# Nanobody swaps against an archaeal Roadblock/LAMTOR2 domain-containing protein

Target sequence: MVVSMGESTEEIIASIMDKIPEIEGIILFDADGNAIVSQTITQMRHAEIAKSAAAMIDVARKLSQSVDKGDASVTYVESEGGFTVVAFAGKKGLLAITGKDATNSLGLIMRNLKLVLSKIK

Starting nanobody, numbered sequentially along the chain: QVQLQESGGGLVQAGGSLRLSCAASGSNISVDIWDWDRQAPGKQRELVATIDDDGETAYADSVKGRFTISRDNAKNTVYLQMNSLKPEDTAVYYCNALVEEADDSLRYYWGQGTQVTVSS

This is the structural model for those sequences.
């Protein structure tokens, strides 16, 4: 039976993984690349991932401005083993790590990450 | 605290339509995000549709163009209009709500689910 739960950022992050089984990991990070909250189903270097994601945000924002499309809010990387989806707003980023089974869910994942990120304080 | 109550499930023939509802009860609640999930027998739970407090929506590819999520903030209710139903849509459908509480905390609440069965 599913019951009301979750009052913390950690619980919200865990709930995303429960709702979207294609997600293999979630990391909330700040603009300096520090992981704030992280959960992955396998052992990963969360700090290195967060630093790489923060650097990617910087480049994505510069690219979006360079093509006159304004500020960027989400990007993703399609890799041999799956996807890394990164939403960002202000000084925070929220990324999801997926396998290749997320191909048909990318739009929904991007939207969900953007929405949750906009509500995290 | 907040309770979610789903209704509108049932048995329908392929090609038919159903409208699901989920109402949140509680005083002075603000639902930031509504979601509909589903779980078919022997399968993992799947996020189907989402709508935020500005009315922006997103859908899983499998239901895009057939399902429409909407909300009525005055009633603290979310809807899922399901058209052109297929047997593959057979599942238990759950509503979820991300609620902003008075102390600025965020909480997810889940409903108990409503069964949708689409016969061929």
């Amino acid at each position: 039976m599913v019951v009301s739960m979750g009052e913390s950022t950690e619980e919200i992050i865990a709930s995303i993984m429960d709702k979207i089984p294609e997600i293999e990991g979630i990391i909330l990070f700040d603009a300096d690349g520090n992981a704030i909250v992280s959960q992955t189903i396998t052992q990963m270097r969360h700090a290195e991932i967060a630093k790489s994601a923060a650097a990617m945000i910087d480049v994505a924002r510069k690219l979006s401005q360079s093509v006159d499309k304004g500020d960027a809010s989400v990007t993703y990387v399609e890799s041999e083993g799956g996807f890394t989806v990164v939403a960002f707003a202000g000084k925070k980023g929220l990324l999801a790590i997926t396998g290749k089974d997320a191909t048909n869910s990318l739009g929904l994942i991007m939207r969900n990450l953007k929405l949750v990120l906009s509500k995290i304080k | 605290q907040v309770q979610l109550q789903e209704s509108g499930g049932g048995l329908v023939q392929a090609g038919g339509s159903l409208r699901l509802s989920c109402a949140a009860s509680g005083s002075n609640i603000s639902v930031d995000i509504w979601d509909w999930d589903r779980q078919a027998p022997g399968k993992q739970r799947e996020l189907v549709a989402t709508i935020d407090d500005d009315g922006e929506t997103a859908y899983a590819d499998s239901v895009k163009g057939r399902f429409t999520i909407s909300r009525d903030n005055a009633k603290n209710t979310v809807y899922l209009q399901m058209n052109s139903l297929k047997p593959e849509d057979t599942a238990v459908y759950y509503c979820n709500a991300l609620v902003e509480e008075a102390d600025d905390s965020l909480r997810y609440y889940w409903g108990q689910g409503t069964q949708v069965t689409v016969s061929s």

All structures and binding outcomes described here came from computation, and none was measured.

## Trial 1: Serine in place of Glu56

The nanobody's Glu56, in CDR2, rested against the target's Arg111. Serine in its place was predicted to destabilize the complex, and the starting design remained the incumbent, the best so far. The variant could not be placed reliably on the target. A long, acidic side chain may have suited the neighboring arginine in this design, although no salt bridge had joined them.

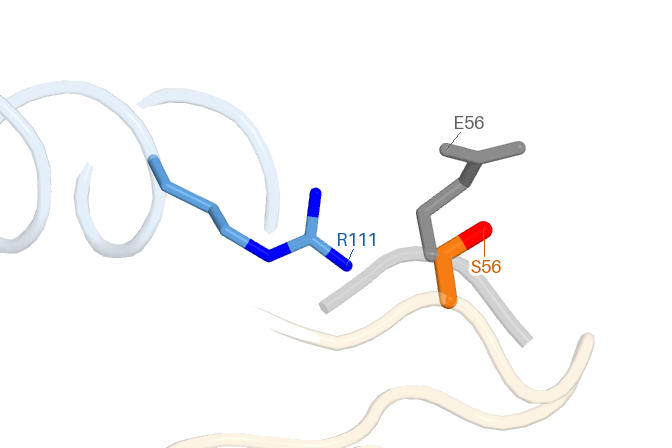
Serine in place of Glu56 near the target's Arg111, with the old side chain gray, the new one orange and target residues blue. Throughout, dashed lines are the polar contacts of just the one model drawn; the text follows the consensus of the predictions, so the two can differ.

## Trial 2: Isoleucine in place of Leu106

Leu106, in CDR3, lay against the target's Ile12 and Lys119. With isoleucine there, predicted affinity decreased, and the swap was dropped. No dependable binding arrangement emerged. The two residues are equally large and similarly hydrophobic, so isoleucine's branching close to the backbone may have been the difficulty.

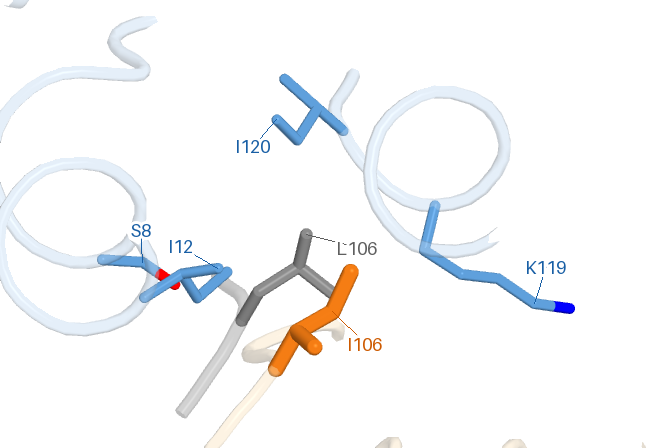
Isoleucine in place of Leu106, with the target's Ser8, Ile12, Lys119 and Ile120.

## Trial 3: Leucine in place of Asp32

Asp32, in CDR1, touched the target's Lys119 without forming a salt bridge. Leucine here was predicted to boost binding, and the variant became the incumbent.

Leu32 kept the contact, while the nanobody's Asp52 gained a salt bridge to the same lysine. Its Leu106 lost touch with that lysine, and its Trp110 with the target's Ser15. Lysine has a hydrocarbon stem and a charged tip, and leucine plausibly suited the stem while nearby aspartates served the tip.

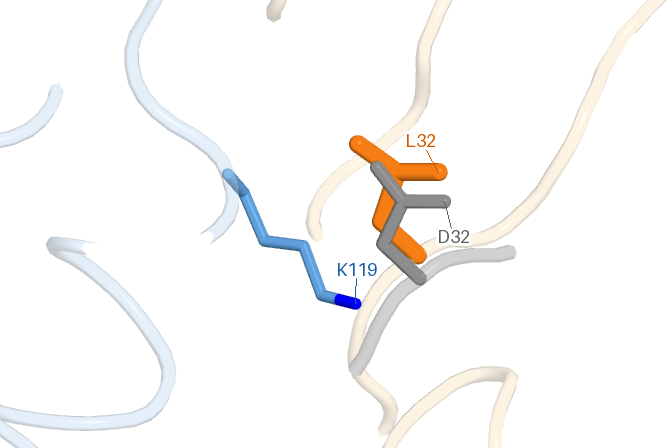
Leucine in place of Asp32 beside the target's Lys119.

## Trial 4: Leucine in place of Ala58

The small CDR2 residue Ala58 sat against the target's Arg111. Swapping it for leucine was expected to hurt, so alanine stayed.

Leu58 reached the target's Leu108 as well as Arg111, but the nanobody shifted. Its Asp52 gained a salt bridge to Arg111 and its Leu106 returned to Lys119, while its Ile33 left the target's Val116 and Lys119 and its Gln44 left Pro21. The added bulk probably pried the nanobody away from more valuable contacts.

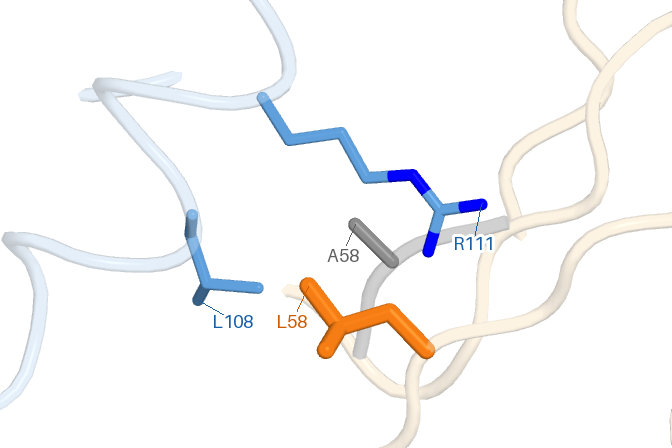
Leucine in place of Ala58, with the target's Leu108 and Arg111.

## Trial 5: Valine in place of Tyr108

The nanobody's Tyr108, in CDR3, covered the target's Ile12 and Ser15 and hydrogen-bonded to Lys19. Valine in its place was predicted to stabilize the complex greatly, making this the new incumbent.

Val108 gave up the bond to Lys19 but still met Ile12 and Ser15, and it now touched the target's Glu11, adding a backbone hydrogen bond there. The nanobody also gained salt bridges from Arg107 to Glu11 and from Asp54 to Lys119, and its Trp110 returned to Ser15. The smaller side chain likely let CDR3 settle closer to the target helix.

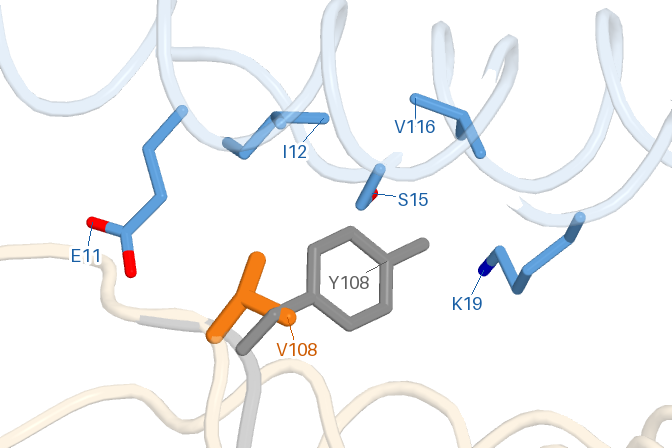
Valine in place of Tyr108, with the target's Glu11, Ile12, Ser15, Lys19 and Val116.

## Trial 6: Glutamine in place of Ser105

Ser105, in CDR3, had no lasting contact with the target. Glutamine left predicted affinity about unchanged and was not adopted. It found no steady partner either. The nanobody's Arg107 salt bridge and Val108 backbone hydrogen bond to the target's Glu11 both disappeared, suggesting that these bonds alone did not explain the previous gain.

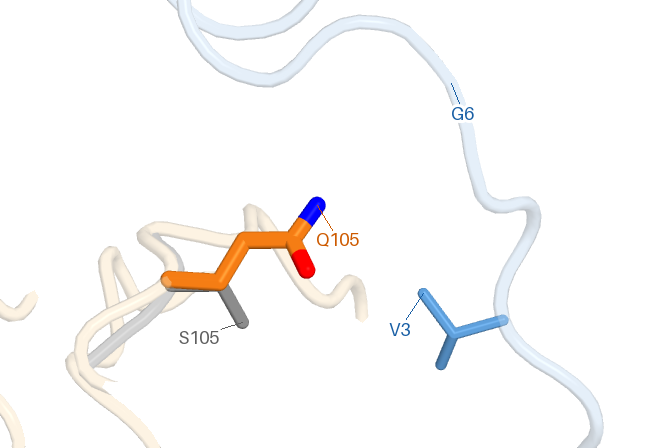
Glutamine in place of Ser105, with the target's Val3 and Gly6.

## Trial 7: Methionine in place of Trp34, tyrosine in place of Thr57, glutamine in place of Ser105

Neither Trp34 in CDR1 nor Ser105 in CDR3 steadily touched the target, whereas Thr57 in CDR2 made a backbone hydrogen bond to the target's Arg111. Together, the three swaps were predicted to be advantageous, and all entered the incumbent.

Met34 made no steady contact, Tyr57 only grazed Arg111, and Gln105 brushed the target's Val3, Ser4 and Ser8. The nanobody's Asp35 stopped pressing against the target's Lys19 but kept their salt bridge. These contacts did not explain the gain. Glutamine alone had been neutral, and no single swap could be credited.

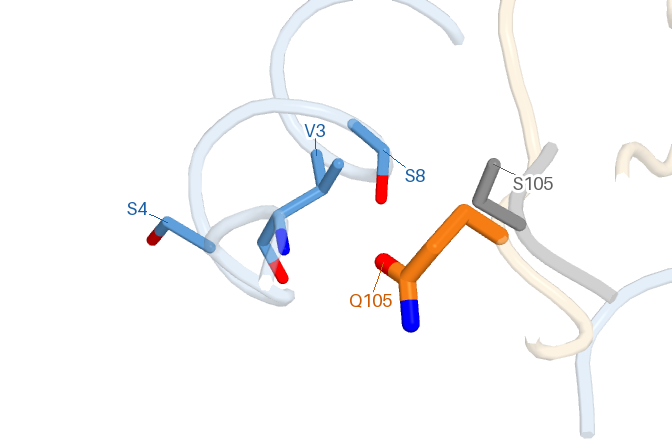
Glutamine in place of Ser105, with the target's Val3, Ser4 and Ser8.

## Trial 8: Serine in place of Glu56

In the incumbent, the nanobody's Glu56 now made only glancing contact with the target's Leu115. Serine was predicted to be tolerated, with no real gain, and glutamate was retained. Ser56 touched Leu115 just as lightly. The same swap had been unfavorable in trial 1, when Glu56 lay against the target's Arg111, so its cost apparently depended on the surrounding interface.

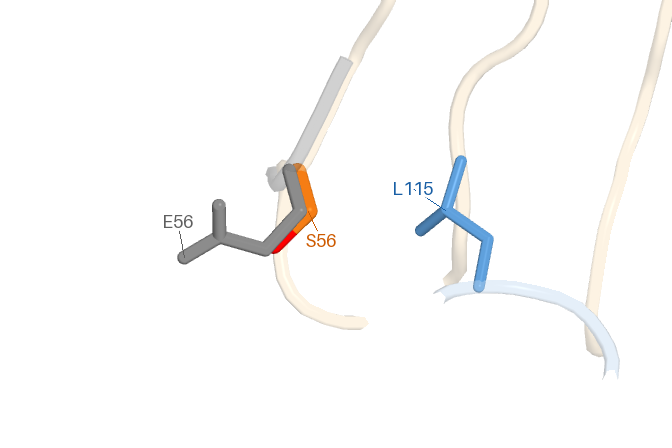
Serine in place of Glu56 near the target's Leu115.

## Trial 9: Serine in place of Leu98

Leu98, in CDR3, nestled against the target's Ile12 and Lys119. The swap to serine was predicted to diminish binding and was discarded. Ser98 scarcely reached Ile12 and lost Lys119. A short, polar side chain probably could not cover the nonpolar surface offered by the isoleucine and the lysine stem.

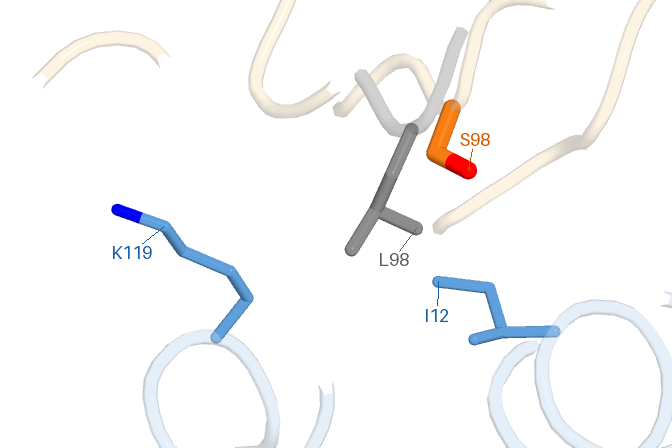
Serine in place of Leu98, with the target's Ile12 and Lys119.

## Trial 10: Leucine in place of Glu101

Glu101, in CDR3, had no regular partner on the target. With leucine there, predicted affinity held about level, and the incumbent stood. Leu101 also stayed clear of the target, so its hydrophobic surface presumably had nothing to bury itself against.

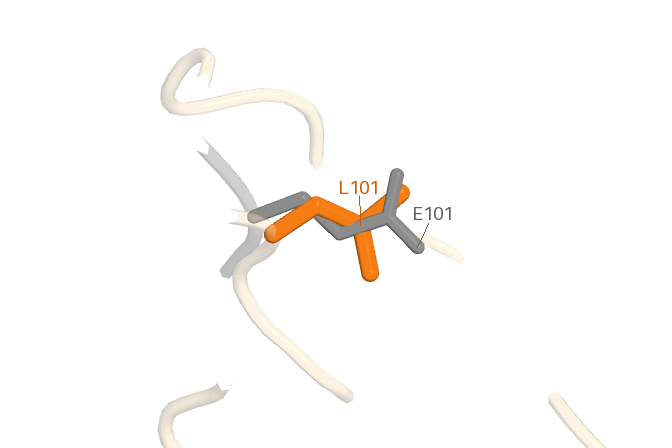
Leucine in place of Glu101, with no target residue near enough to draw.

## Trial 11: Isoleucine in place of Ser30

Ser30, in CDR1, lay outside the steady interface. Isoleucine was expected neither to help nor to hurt, and was not kept. Even this larger side chain made no lasting contact, which probably explained the lack of effect.

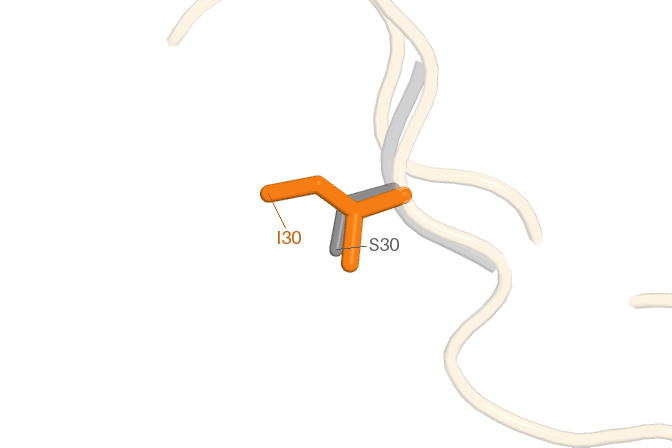
Isoleucine in place of Ser30, with no target residue within drawing range.

## Trial 12: Isoleucine in place of Val99

Val99 followed Leu98 in CDR3 but did not consistently touch the target. Isoleucine was predicted to be tolerated without benefit, so valine remained. Ile99 gained no contact. Neighbors in an extended strand often point in opposite directions, which may be why this position stayed out of the interface.

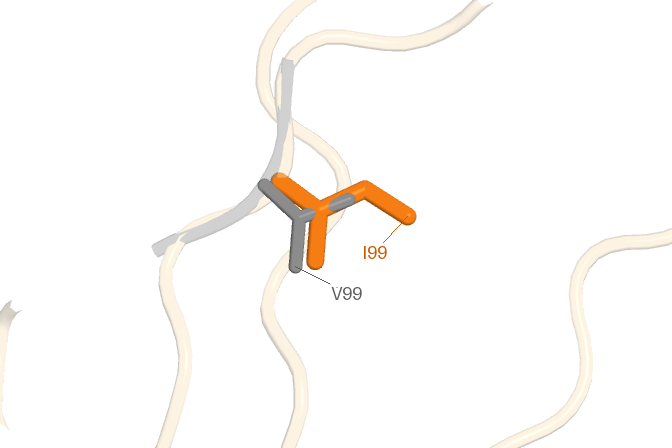
Isoleucine in place of Val99, with no target residue close enough to show.

## Trial 13: Asparagine in place of Asp35, glutamate in place of Asp53, glutamate in place of Leu98

Asp35 in CDR1 and Asp53 in CDR2 formed salt bridges with the target's Lys19 and Lys119, respectively, and Leu98 in CDR3 contacted Ile12 and Lys119. The combination was predicted to be severely damaging and was rejected.

The variant's position on the target was uncertain. Asparagine removed a charge facing Lys19, Glu53 lengthened a salt-bridging side chain, and Glu98 put a charge where leucine had met nonpolar surface. The last possibility agreed with trial 9, but the blame could not be apportioned.

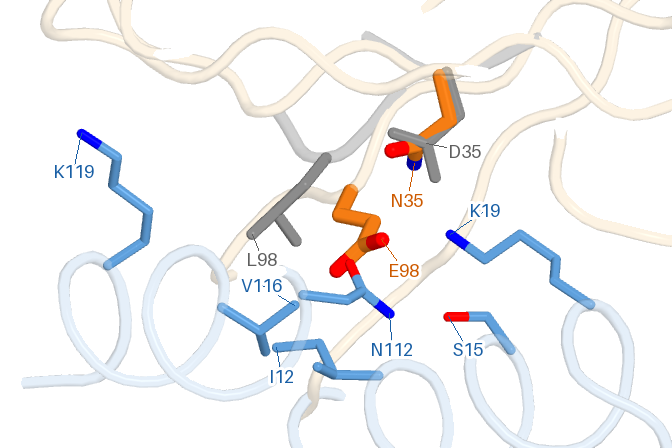
Glutamate in place of Leu98 and asparagine in place of Asp35, laid onto the earlier design's pose, with the target's Ile12, Ser15, Lys19, Asn112, Val116 and Lys119.

## Trial 14: Tyrosine in place of Asp35, tryptophan in place of Ala58, isoleucine in place of Asp103

The nanobody's Asp35 paired with the target's Lys19, its Ala58 touched Arg111, and its Asp103, in CDR3, had no steady contact. With all three swapped, predicted affinity decreased sharply, and the incumbent was kept.

Tyr35 lay against Lys19 without the salt bridge and hydrogen-bonded to the target's Asn112. Trp58 met the target's Leu108 and bonded to the backbone of its Asn104, while Ile103 remained unengaged. The nanobody shifted and gained other contacts, including a salt bridge from its Asp52 to Arg111, but its Asp37 left Lys19 and its Ile33 again left Val116 and Lys119. The echo of trial 4 suggested crowding at position 58, although the lost charge at 35 may also have mattered.

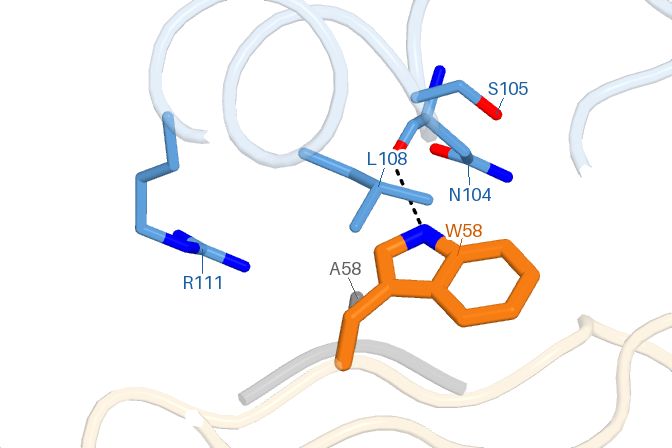
Tryptophan in place of Ala58, with the old binder laid onto the new pose and the target's Asn104, Ser105, Leu108 and Arg111 drawn.

## Trial 15: Glutamate in place of Ile33

Ile33, in CDR1, sat against the target's Leu115, Val116 and Lys119. Glutamate was predicted to destabilize the complex severely, so isoleucine stayed. No trustworthy pose was found. Despite the nearby lysine, burying a carboxylate against leucine and valine was probably too costly.

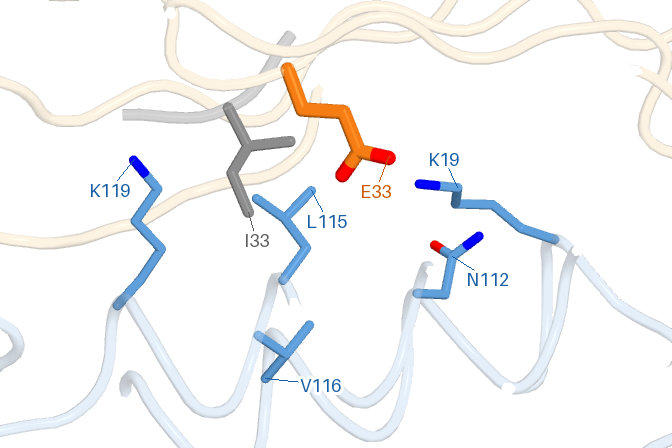
Glutamate in place of Ile33, with the target's Lys19, Asn112, Leu115, Val116 and Lys119.

## The final design and what the target wants

The best design came from trial 7 and carried Leu32, Met34, Tyr57, Gln105 and Val108. It was predicted to bind far better than the starting nanobody, with a confidently modelled interface.

Final sequence: QVQLQESGGGLVQAGGSLRLSCAASGSNISVLIMDWDRQAPGKQRELVATIDDDGEYAYADSVKGRFTISRDNAKNTVYLQMNSLKPEDTAVYYCNALVEEADDQLRVYWGQGTQVTVSS

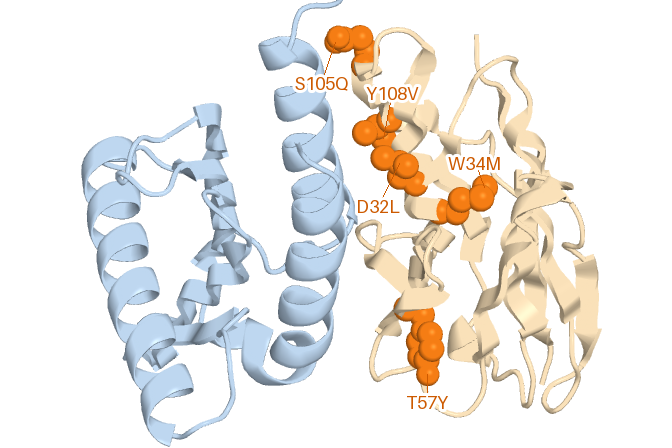
The whole final complex, with the target pale blue, the nanobody pale orange and side chains that differ from the start as orange spheres.

The predictions favored a hydrophobic center on the binder: Ile33 against the target's Leu115 and Val116, Leu98 and Leu106 against its Ile12, and Leu32 alongside its Lys119. A compact valine at binder position 108 suited the helix bearing Glu11, Ile12 and Ser15 much better than tyrosine did.

Complementary charges surrounded this center. The binder's Asp52, Asp53 and Asp54 paired with the target's Lys119, its Asp35 with Lys19, and its Arg107 with Glu11, although their individual contributions were not isolated. The framework also took part, with Leu47 against the target's Lys19, Ile20 and Leu108, and Trp110 against Ser15 and Lys19.

The predictions favored keeping binder position 58 small, and avoiding charge at 33, a short polar residue at 98 and, at least in the starting design, isoleucine at 106. Added hydrophobicity at 30, 99 or 101, away from the target, brought no predicted benefit.